# Fitting an antibody to a helical face of tRNA-specific adenosine deaminase

A helix that carries aromatic rings, aliphatic groups and lysines side by side poses a mixed chemical problem: a binder must cover the nonpolar surface while leaving the charges a partner or access to water. The site considered here, on tRNA-specific adenosine deaminase from Enterobacterales, is such a surface, and the binder is an antibody Fv.

Target sequence: MNNDIYWMKYTLKIAMLAKNSGEIPVGAVIIKNNKIISYGYNNSIKKNDPTAHAEIIALRKAGKYLKNYRLLNTTMYVTLEPCLMCFGAIVISRISRLVFGTYNKKYNKKYNKIGMFINLLKIYNINHKLKVRPGILIKESKNIIKNFFSVKRKKK

Starting binder: VH: QVQLVQSGAEVKKPGASVKVSCKVSGYTSTTNELHWVRQAPGKGLEWMGGFEAYSEKFIYAQKFQGRVTMTEDTSTDTAYMELSSLRSEDTAVYYCATIDLEKLLLNALDPWGQGTLVTVSS VL: QSVVTQPPSVSAAPGQKVTISCSGSSSDFDSYLVSWYQQLPGTAPKLLIYDNDKRPSGIPDRFSGSKSGTSATLGITGLQTGDEADYYCGTLDADTDEWVFGGGTKLTVL

Modelled complex:
Amino acid sequence: MNNDIYWMKYTLKIAMLAKNSGEIPVGAVIIKNNKIISYGYNNSIKKNDPTAHAEIIALRKAGKYLKNYRLLNTTMYVTLEPCLMCFGAIVISRISRLVFGTYNKKYNKKYNKIGMFINLLKIYNINHKLKVRPGILIKESKNIIKNFFSVKRKKK
Amino acid sequence: QVQLVQSGAEVKKPGASVKVSCKVSGYTSTTNELHWVRQAPGKGLEWMGGFEAYSEKFIYAQKFQGRVTMTEDTSTDTAYMELSSLRSEDTAVYYCATIDLEKLLLNALDPWGQGTLVTVSS
Amino acid sequence: QSVVTQPPSVSAAPGQKVTISCSGSSSDFDSYLVSWYQQLPGTAPKLLIYDNDKRPSGIPDRFSGSKSGTSATLGITGLQTGDEADYYCGTLDADTDEWVFGGGTKLTVL
């Protein structure tokens, strides 16, 4: 869908909110019927909650908004490839489509591969139930994280 | 509370350049984006460009590409828009305005400066 | 290509309701977030509505926004003579990566 760039730009703006709290700048947005039903950004440090990832926050809010633990016919946008924890949460949530920005290098040790997320979908034989579109605004998504760690290293 | 105060009106000749300033007070976050919009007399609003926070780059409307330069001086909290090779069609009120990410106004401009009239005449 | 269109003028009597439309020429407009601005004579624009239907703090609830398909609508109830202004819709066009404003609608309160 041509609107994936539009929503990923929105999601990059959400990610900037995490930066202000000293969090790794990752954002997530969930769309249903061209409407924003929830968003989240990394908040693990501020909440003292190792599971308070952008994806988890967005999924919980979407469930409350829809009054349904199944998030049918929704698309999640996230600036960074979801981690192993968020992979499980996303699969269980029954979202229809995932769009992500940059790959998580810590999980992409398989050379020139489709990334951890898509590889896990194939291993568990569920790639036909969840459509994944990687690399949307990949340079911008990578740079927001790179710039965050560059500033922290220069902190005086 | 963010407030935007712009430089005073200017009269320029065709072919000259103009540099409009926008002083920001209450600026509390690097995530806020300053954008420039102009309005010719009796006409509508026209976006010229602005700062894109996540890329840390200025983005310009295609119409003004090559004639406009936008800068920010963080030591004085002042943004600048410079438009070169002025023509009579560039006569307009030039506004600065913000996208306030902290208020989740991600696709809206609020607040606006008071405007700067630039008149291009021979 | 997303071009947004507004009627050039609308009018209504004090106390009445008026609506102002903002129409996108592209089906992609259906997903775009629309903002609305009031420009009183001789002043800068002021944000009335963002994200299609949300009001910033300080905007009275007689101003409302909605969006359906390729059309966004600003609603004003309980019209006052002070509402006489130009009204603009705005959105970010994903195809051009540029902000786009409607041509403006002049509201006259008779």
């Amino acid at each position: 869908m041509n609107n994936d760039i539009y929503w990923m730009k929105y999601t990059l703006k959400i990610a900037m909110l995490a930066k202000n709290s000293g969090e790794i700048p990752v954002g997530a947005v969930i769309i249903k019927n061209n409407k924003i039903i929830s968003y989240g950004y990394n908040n693990s440090i501020k909440k003292n909650d190792p599971t308070a990832h952008a994806e988890i926050i967005a999924l919980r809010k979407a469930g409350k908004y829809l009054k349904n633990y199944r998030l049918l016919n929704t698309t999640m946008y996230v600036t960074l490839e979801p981690c192993l924890m968020c992979f499980g949460a996303i699969v269980i949530s029954r979202i229809s489509r995932l769009v992500f920005g940059t790959y998580n290098k810590k999980y992409n040790k398989k050379y020139n591969k489709i990334g951890m997320f898509i590889n896990l979908l194939k291993i568990y034989n569920i790639n036909h139930k969840l459509k994944v579109r990687p690399g949307i605004l990949i340079k911008e998504s990578k740079n927001i994280i790179k710039n965050f760690f560059s500033v922290k290293r220069k902190k005086k | 509370q963010v407030q935007l105060v712009q430089s005073g009106a200017e009269v320029k000749k065709p072919g000259a350049s103009v540099k409009v300033s926008c002083k920001v007070s209450g600026y509390t976050s690097t995530t806020n984006e300053l954008h420039w919009v102009r309005q010719a007399p009796g006409k509508g609003l026209e976006w010229m460009g602005g700062f894109e926070a996540y890329s840390e780059k200025f983005i310009y409307a295609q119409k003004f590409q090559g004639r406009v330069t936008m800068t920010e001086d963080t030591s004085t909290d002042t943004a600048y828009m410079e438009l070169s090779s002025l023509r009579s069609e560039d006569t307009a009120v030039y506004y600065c305005a913000t996208i306030d990410l902290e208020k989740l106004l991600l696709n809206a401009l609020d607040p606006w400066g008071q405007g700067t009239l630039v008149t291009v005449s021979s | 290509q997303s071009v947004v269109t507004q009627p050039p003028s609308v009018s209504a009597a004090p106390g009445q309701k008026v609506t102002i439309s903002c129409s996108g020429s592209s089906s992609d407009f259906d997903s775009y977030l629309v903002s609305w601005y009031q420009q009183l004579p001789g002043t800068a624009p002021k944000l009335l509505i963002y994200d299609n239907d949300k009001r910033p703090s300080g905007i009275p609830d007689r101003f409302s926004g909605s969006k359906s398909g390729t059309s966004a609508t600003l609603g004003i109830t309980g019209l006052q003579t002070g509402d006489e202004a130009d009204y603009y819709c705005g959105t970010l066009d994903a195809d051009t990566d540029e902000w786009v404003f409607g041509g403006g609608t002049k509201l006259t309160v008779l």

Every structure and binding outcome here comes from computation, not from experiment. H: and L: mark the binder's heavy and light chains, target residues have no prefix, and numbering is sequential along each chain. Each design is built on and compared with the reference, the best design so far.

## Design 1: T to S at position H:30

H:T30, in CDR-H1, has no steady contact with the target. With serine, predicted affinity is essentially unchanged, and the starting binder remains the reference. H:S30 only grazes N20, so the missing methyl group probably contributes little.

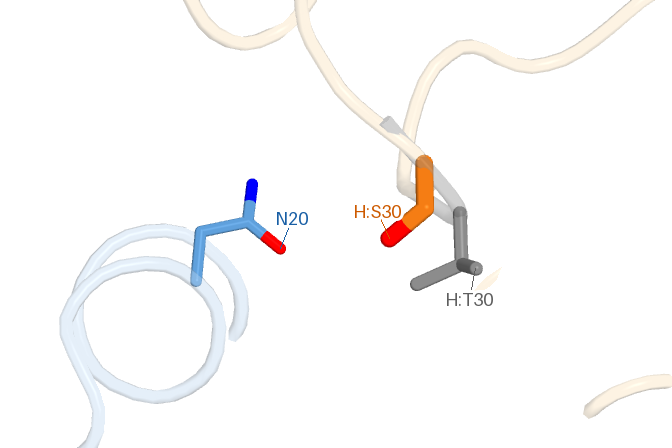
T to S at position H:30 near N20, with the old side chain gray, the new one orange and the target blue. These views use one predicted model apiece and draw its polar contacts as dashes; the text goes by what most predictions agree on, which may be fewer bonds.

## Design 2: L to F at position L:33

L:L33, in CDR-L1, lies against W7, Y10 and I36 and has a backbone hydrogen bond with Y6. Phenylalanine is far inferior by the score and is dropped. No reliable pose emerges, so it is only a guess that the rigid ring is too large.

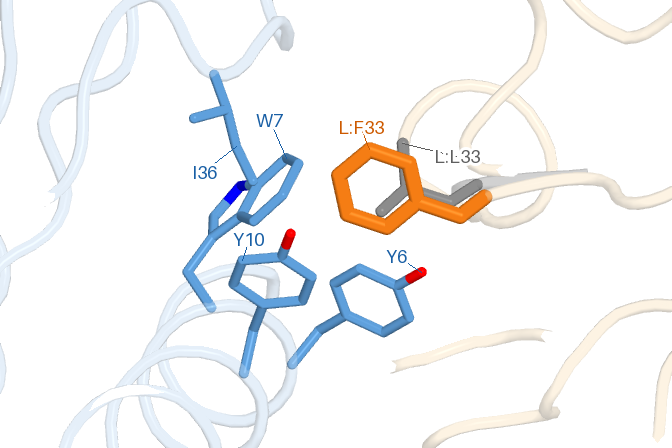
L to F at position L:33, with Y6, W7, Y10 and I36.

## Design 3: L to I at position L:33 and L to Y at position L:92

The same leucine changes along with L:L92, which brushes Y6 from CDR-L3. Predicted affinity is much lower, and neither mutation is kept.

L:I33 retains the backbone bond and Y10 but loses W7 and I36, while H:Y54 loses K13. L:Y92 meets Y6 and K9, hydrogen-bonding to the lysine. Isoleucine's branch near the backbone may spoil the fit, although the two mutations are not separated here.

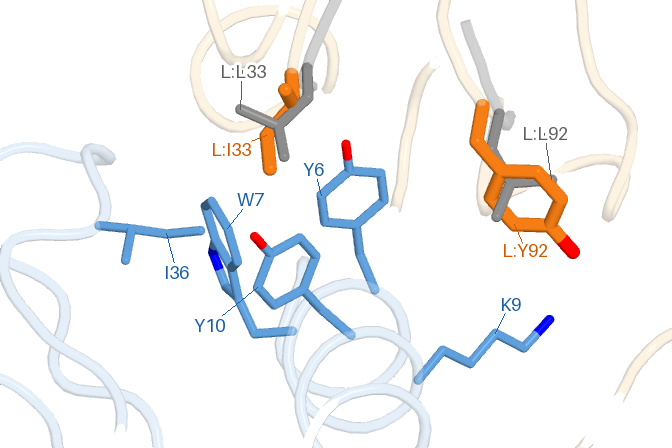
L to I at position L:33 and L to Y at position L:92, with Y6, W7, K9, Y10 and I36.

## Design 4: A to V at position H:53

H:A53, in CDR-H2, scarcely reaches M16. Valine is superior by the score, and this design becomes the reference.

H:V53 rests on M16, whose flexible, nonpolar side chain plausibly suits the two added methyl groups. Elsewhere, H:E33 gains a salt bridge with K13, H:L101 leaves M16, and H:N107 loses its hydrogen bond to K13, so the benefit may not be purely local.

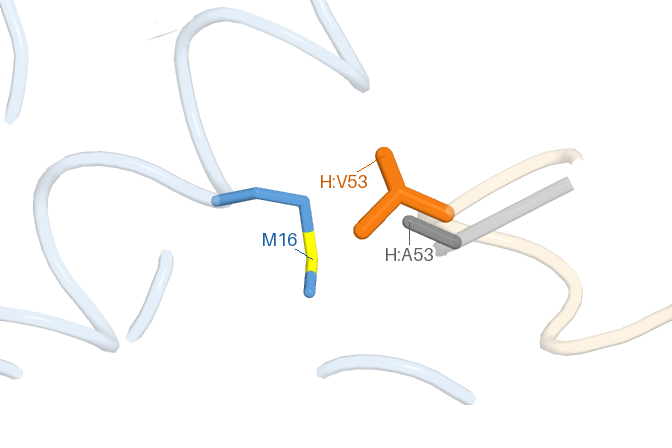
A to V at position H:53, beside M16.

## Design 5: N to R at position H:107

H:N107, in CDR-H3, hydrogen-bonds to Y6. Predicted affinity is lower with arginine, so asparagine stays.

H:R107 stretches across Y10 and I36, and H:T30 gains a backbone bond to N20. However, H:L106 loses its packing with Y10 and K13 and its backbone bond to K13. The long, charged side chain seems to gain contacts at its neighbour's expense.

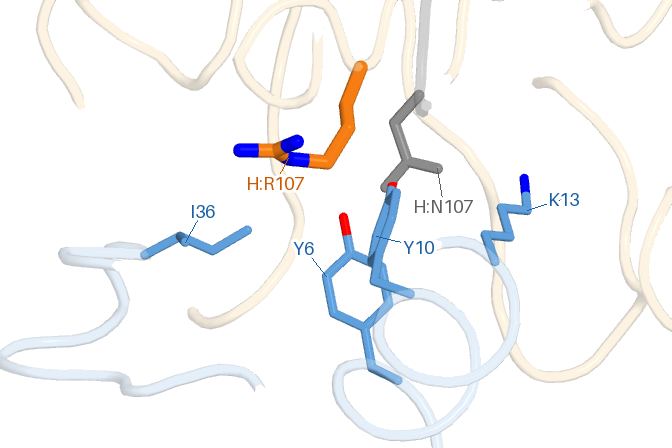
N to R at position H:107, with Y6, Y10, K13 and I36.

## Design 6: D to P at position L:30

L:D30 forms a hydrogen bond with N34, in a target loop. Proline scores about level with the reference, which stands. L:P30 merely skims N34, suggesting that this bond is dispensable.

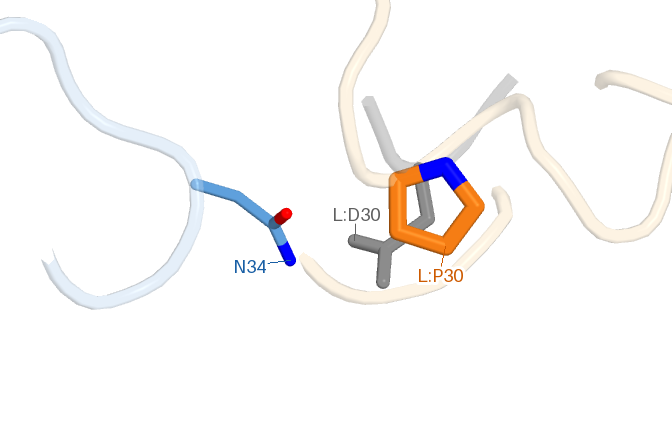
D to P at position L:30, beside N34.

## Design 7: E to D at position H:33 and D to N at position L:97

Both original residues form salt bridges, H:E33 with K13 and L:D97 with K9. Predicted affinity hardly moves, and the pair is not adopted.

The shorter H:D33 has no steady contact, L:N97 hydrogen-bonds to K9, and H:N107 regains its bond to K13. Neutral partners may serve these lysines about as well as charged ones.

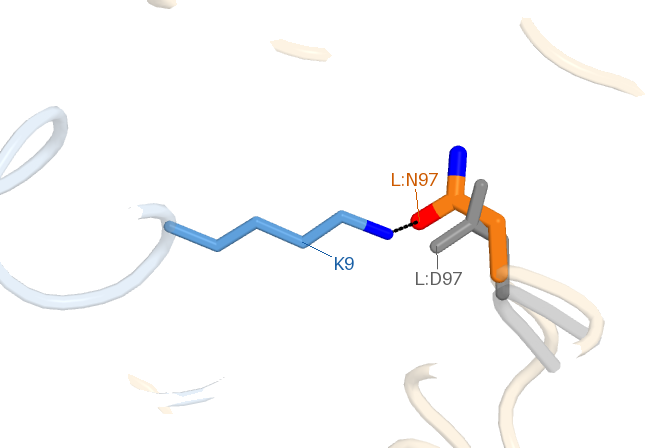
D to N at position L:97, beside K9.

## Design 8: L to V at position L:33

In the current reference, L:L33 contacts W7 and Y10 and retains its backbone bond with Y6. The valine design is inferior by the score and is set aside.

L:V33 keeps that bond and touches Y6 and W7, but loses Y10. It is probably too short to span the site, and a new hydrogen bond from H:T30 to N20 does not compensate.

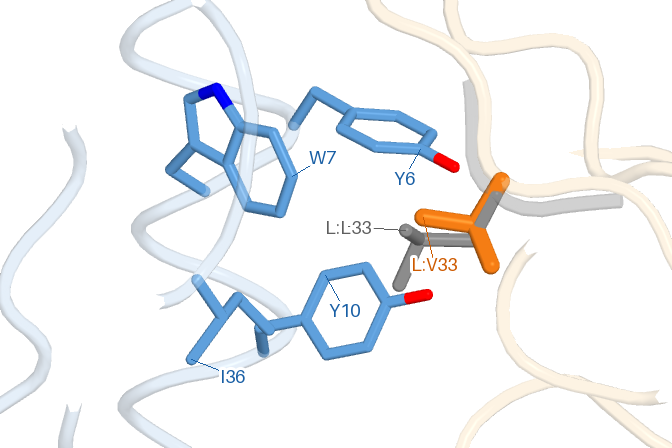
L to V at position L:33, with Y6, W7, Y10 and I36.

## Design 9: A to L at position L:94

L:A94, in CDR-L3, sits against Y6. Leucine gives lower predicted affinity, leaving the reference in place. L:L94 reaches N2, I5 and K9 as well as Y6, so the contacts do not explain the loss. Touching more of the target need not mean fitting it better.

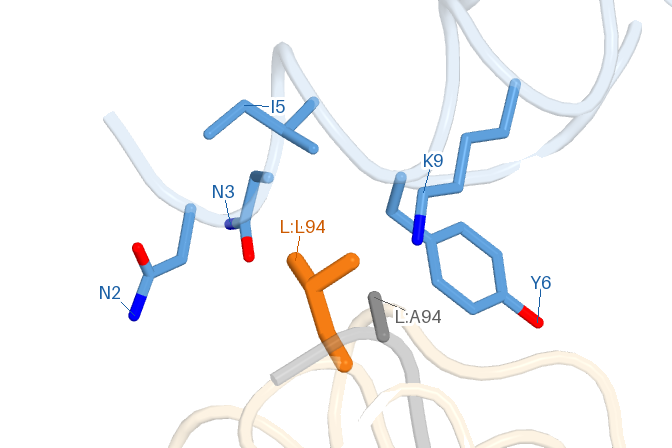
A to L at position L:94, with N2, N3, I5, Y6 and K9.

## Design 10: E to Y at position H:33

H:E33 pairs with the charge of K13. By the score, tyrosine is far inferior, and it is discarded. The complex has no dependable pose. Since design 7 gives up the same salt bridge without a net penalty, the ring's bulk is a likelier cause than the lost charge.

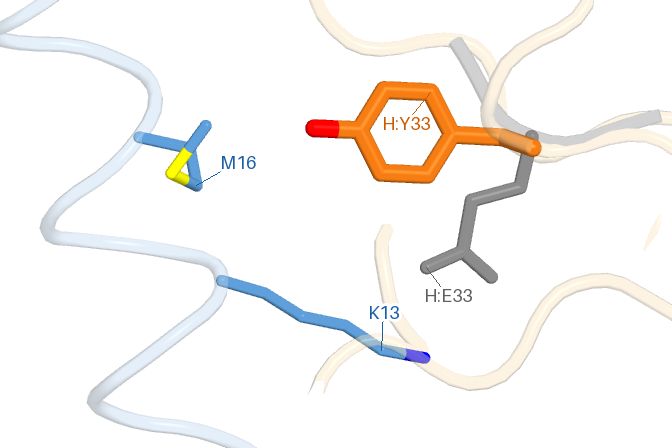
E to Y at position H:33, laid onto the earlier design's pose, with K13 and M16.

## Design 11: S to N at position H:29

In the reference, H:S29 makes only marginal contact with N20. Asparagine leaves predicted affinity about the same and is not carried forward. H:N29 finds no steady partner, consistent with a tolerant position at the rim.

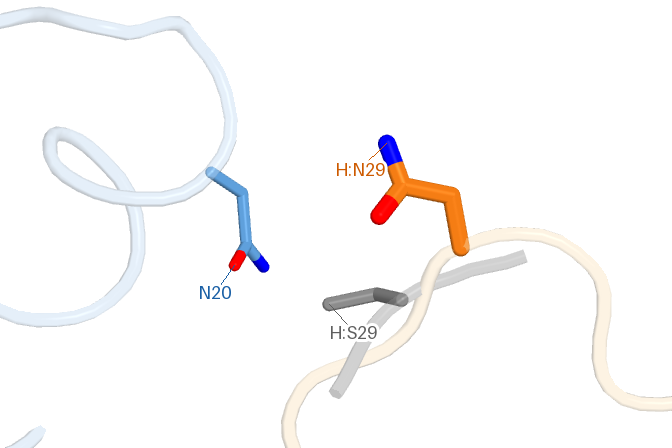
S to N at position H:29, near N20.

## Design 12: Y to D at position H:54

H:Y54, in CDR-H2, covers L12, K13, M16 and E140. Predicted affinity is far lower with aspartate, so tyrosine remains. No trustworthy pose is available, but the mutation presumably removes a broad packing surface and may put a negative charge near E140.

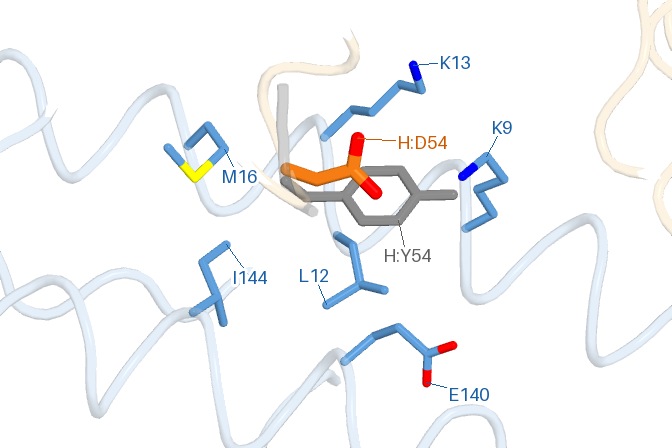
Y to D at position H:54, with K9, L12, K13, M16, E140 and I144.

## Design 13: D to G at position L:28 and L to W at position L:33

L:D28 lightly touches N3, while L:L33 nestles against W7 and Y10. The combination is far inferior by the score and is abandoned.

The binder cannot be placed with confidence. An oversized tryptophan would echo the phenylalanine of design 2, though glycine might also loosen the loop.

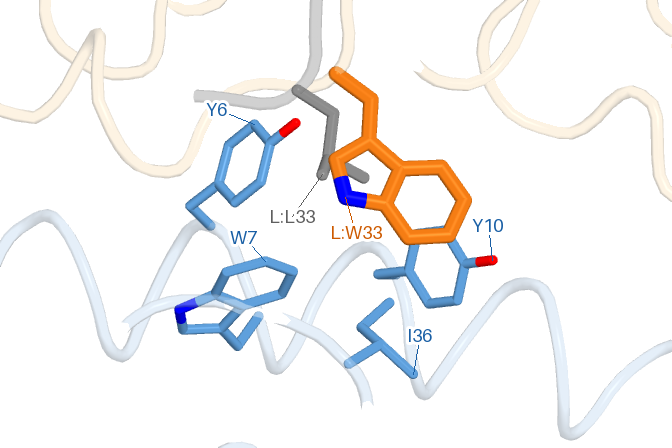
L to W at position L:33, with Y6, W7, Y10 and I36.

## Design 14: D to E at position L:30 and L to Y at position L:92

L:D30 hydrogen-bonds to N34, and L:L92 just reaches Y6. Predicted affinity is higher, and both mutations enter the reference.

L:E30 only brushes N34, whereas L:Y92 lies against Y6 and K9 and hydrogen-bonds to K9. Hydrogen bonds also appear from H:T30 to N20 and from L:S31 to N34. Tyrosine offers both a ring and a hydroxyl, which should suit this mixed patch, but neither mutation is tested alone. Its presence here does point to L:I33 as the likely problem in design 3.

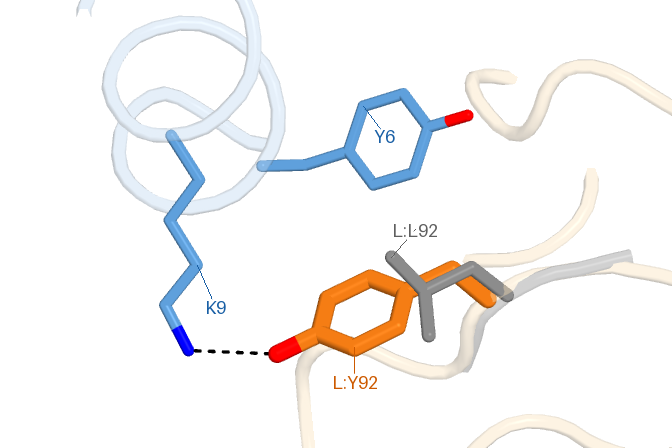
L to Y at position L:92, with Y6 and K9.

## Design 15: Y to K at position L:32

L:Y32 leans on Y6. The lysine design is comparable by the score, and the reference holds.

L:K32 also rests on Y6, perhaps because its methylene chain can stand in for the ring. L:A94 gains a backbone bond to K9, while the recent hydrogen bonds of H:T30 and L:S31 disappear.

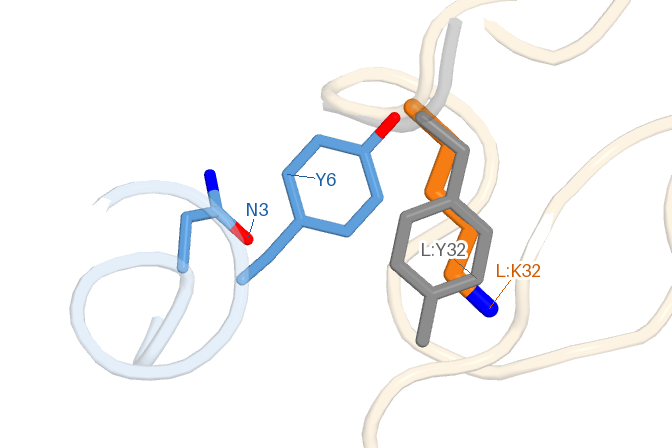
Y to K at position L:32, with N3 and Y6.

## Design 16: N to F at position H:107

By now, H:N107 has only glancing contact with Y6 and Y10. Phenylalanine proves superior by the score and joins the reference.

H:F107 fits against Y6, Y10 and K13. A neutral ring probably complements the two tyrosines and the lysine's hydrocarbon stem, and unlike arginine it leaves the contacts of H:L106 intact.

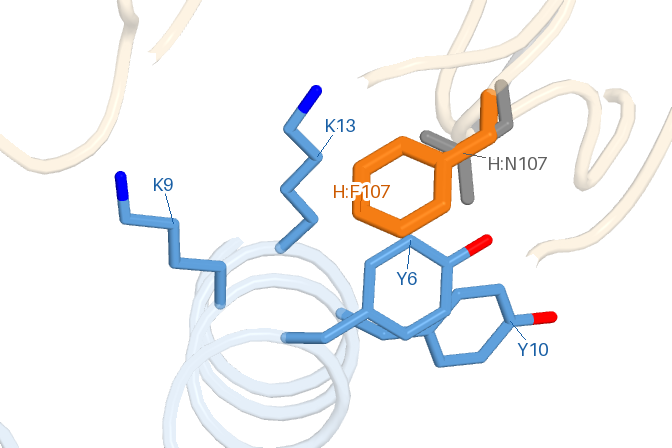
N to F at position H:107, with Y6, K9, Y10 and K13.

## Design 17: V to I at position H:53

H:V53 sits on M16. With isoleucine, predicted affinity is much the same, so valine is retained. H:I53 contacts the same methionine, and its extra carbon apparently adds little.

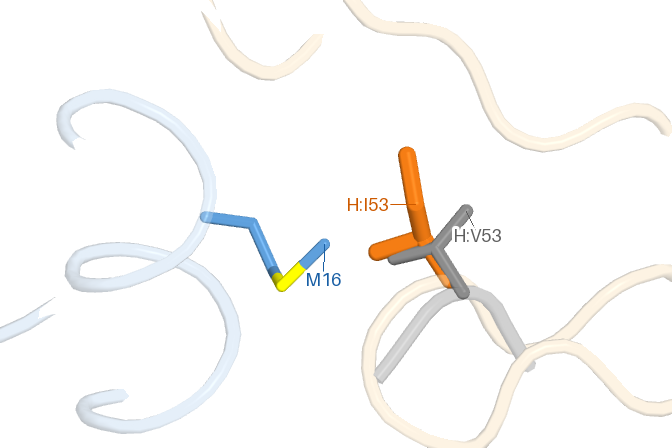
V to I at position H:53, beside M16.

## The final design

Design 16 is the best overall, with predicted affinity far higher than the starting binder's and a confidently modelled interface. It carries A to V at position H:53, N to F at position H:107, D to E at position L:30 and L to Y at position L:92.

Final binder: VH: QVQLVQSGAEVKKPGASVKVSCKVSGYTSTTNELHWVRQAPGKGLEWMGGFEVYSEKFIYAQKFQGRVTMTEDTSTDTAYMELSSLRSEDTAVYYCATIDLEKLLLFALDPWGQGTLVTVSS VL: QSVVTQPPSVSAAPGQKVTISCSGSSSDFESYLVSWYQQLPGTAPKLLIYDNDKRPSGIPDRFSGSKSGTSATLGITGLQTGDEADYYCGTYDADTDEWVFGGGTKLTVL

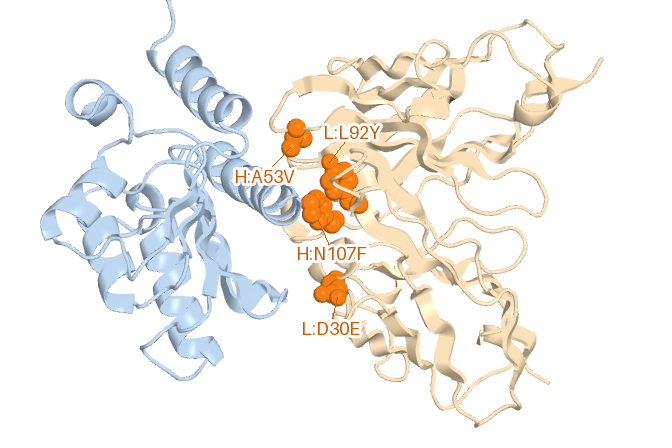
The whole final complex, with the target pale blue, the binder pale orange and side chains that differ from the start as orange spheres.

## What this target wants from a binder

The predictions favor closely fitted nonpolar packing along the helix from Y6 to M16. Around Y6, W7 and Y10, they favor leucine at L:33, phenylalanine at H:107 beside an undisturbed H:L106, and alanine over leucine at L:94. Tyrosine at L:92, reaching Y6 and K9, is favored in combination with glutamate at L:30. Around M16, they favor tyrosine at H:54 and valine or isoleucine at H:53.

Polar contacts appear more negotiable. The substitutions tried singly at H:29, H:30 and L:30 barely alter predicted affinity, and the same holds when the salt bridges to K9 and K13 give way to hydrogen bonds.

The predictions argue against aromatic or beta-branched residues at L:33, tyrosine at H:33, aspartate at H:54 and arginine at H:107. They favor adding nonpolar bulk where a side chain falls just short of a hydrophobic patch, while preserving the shapes that already fit.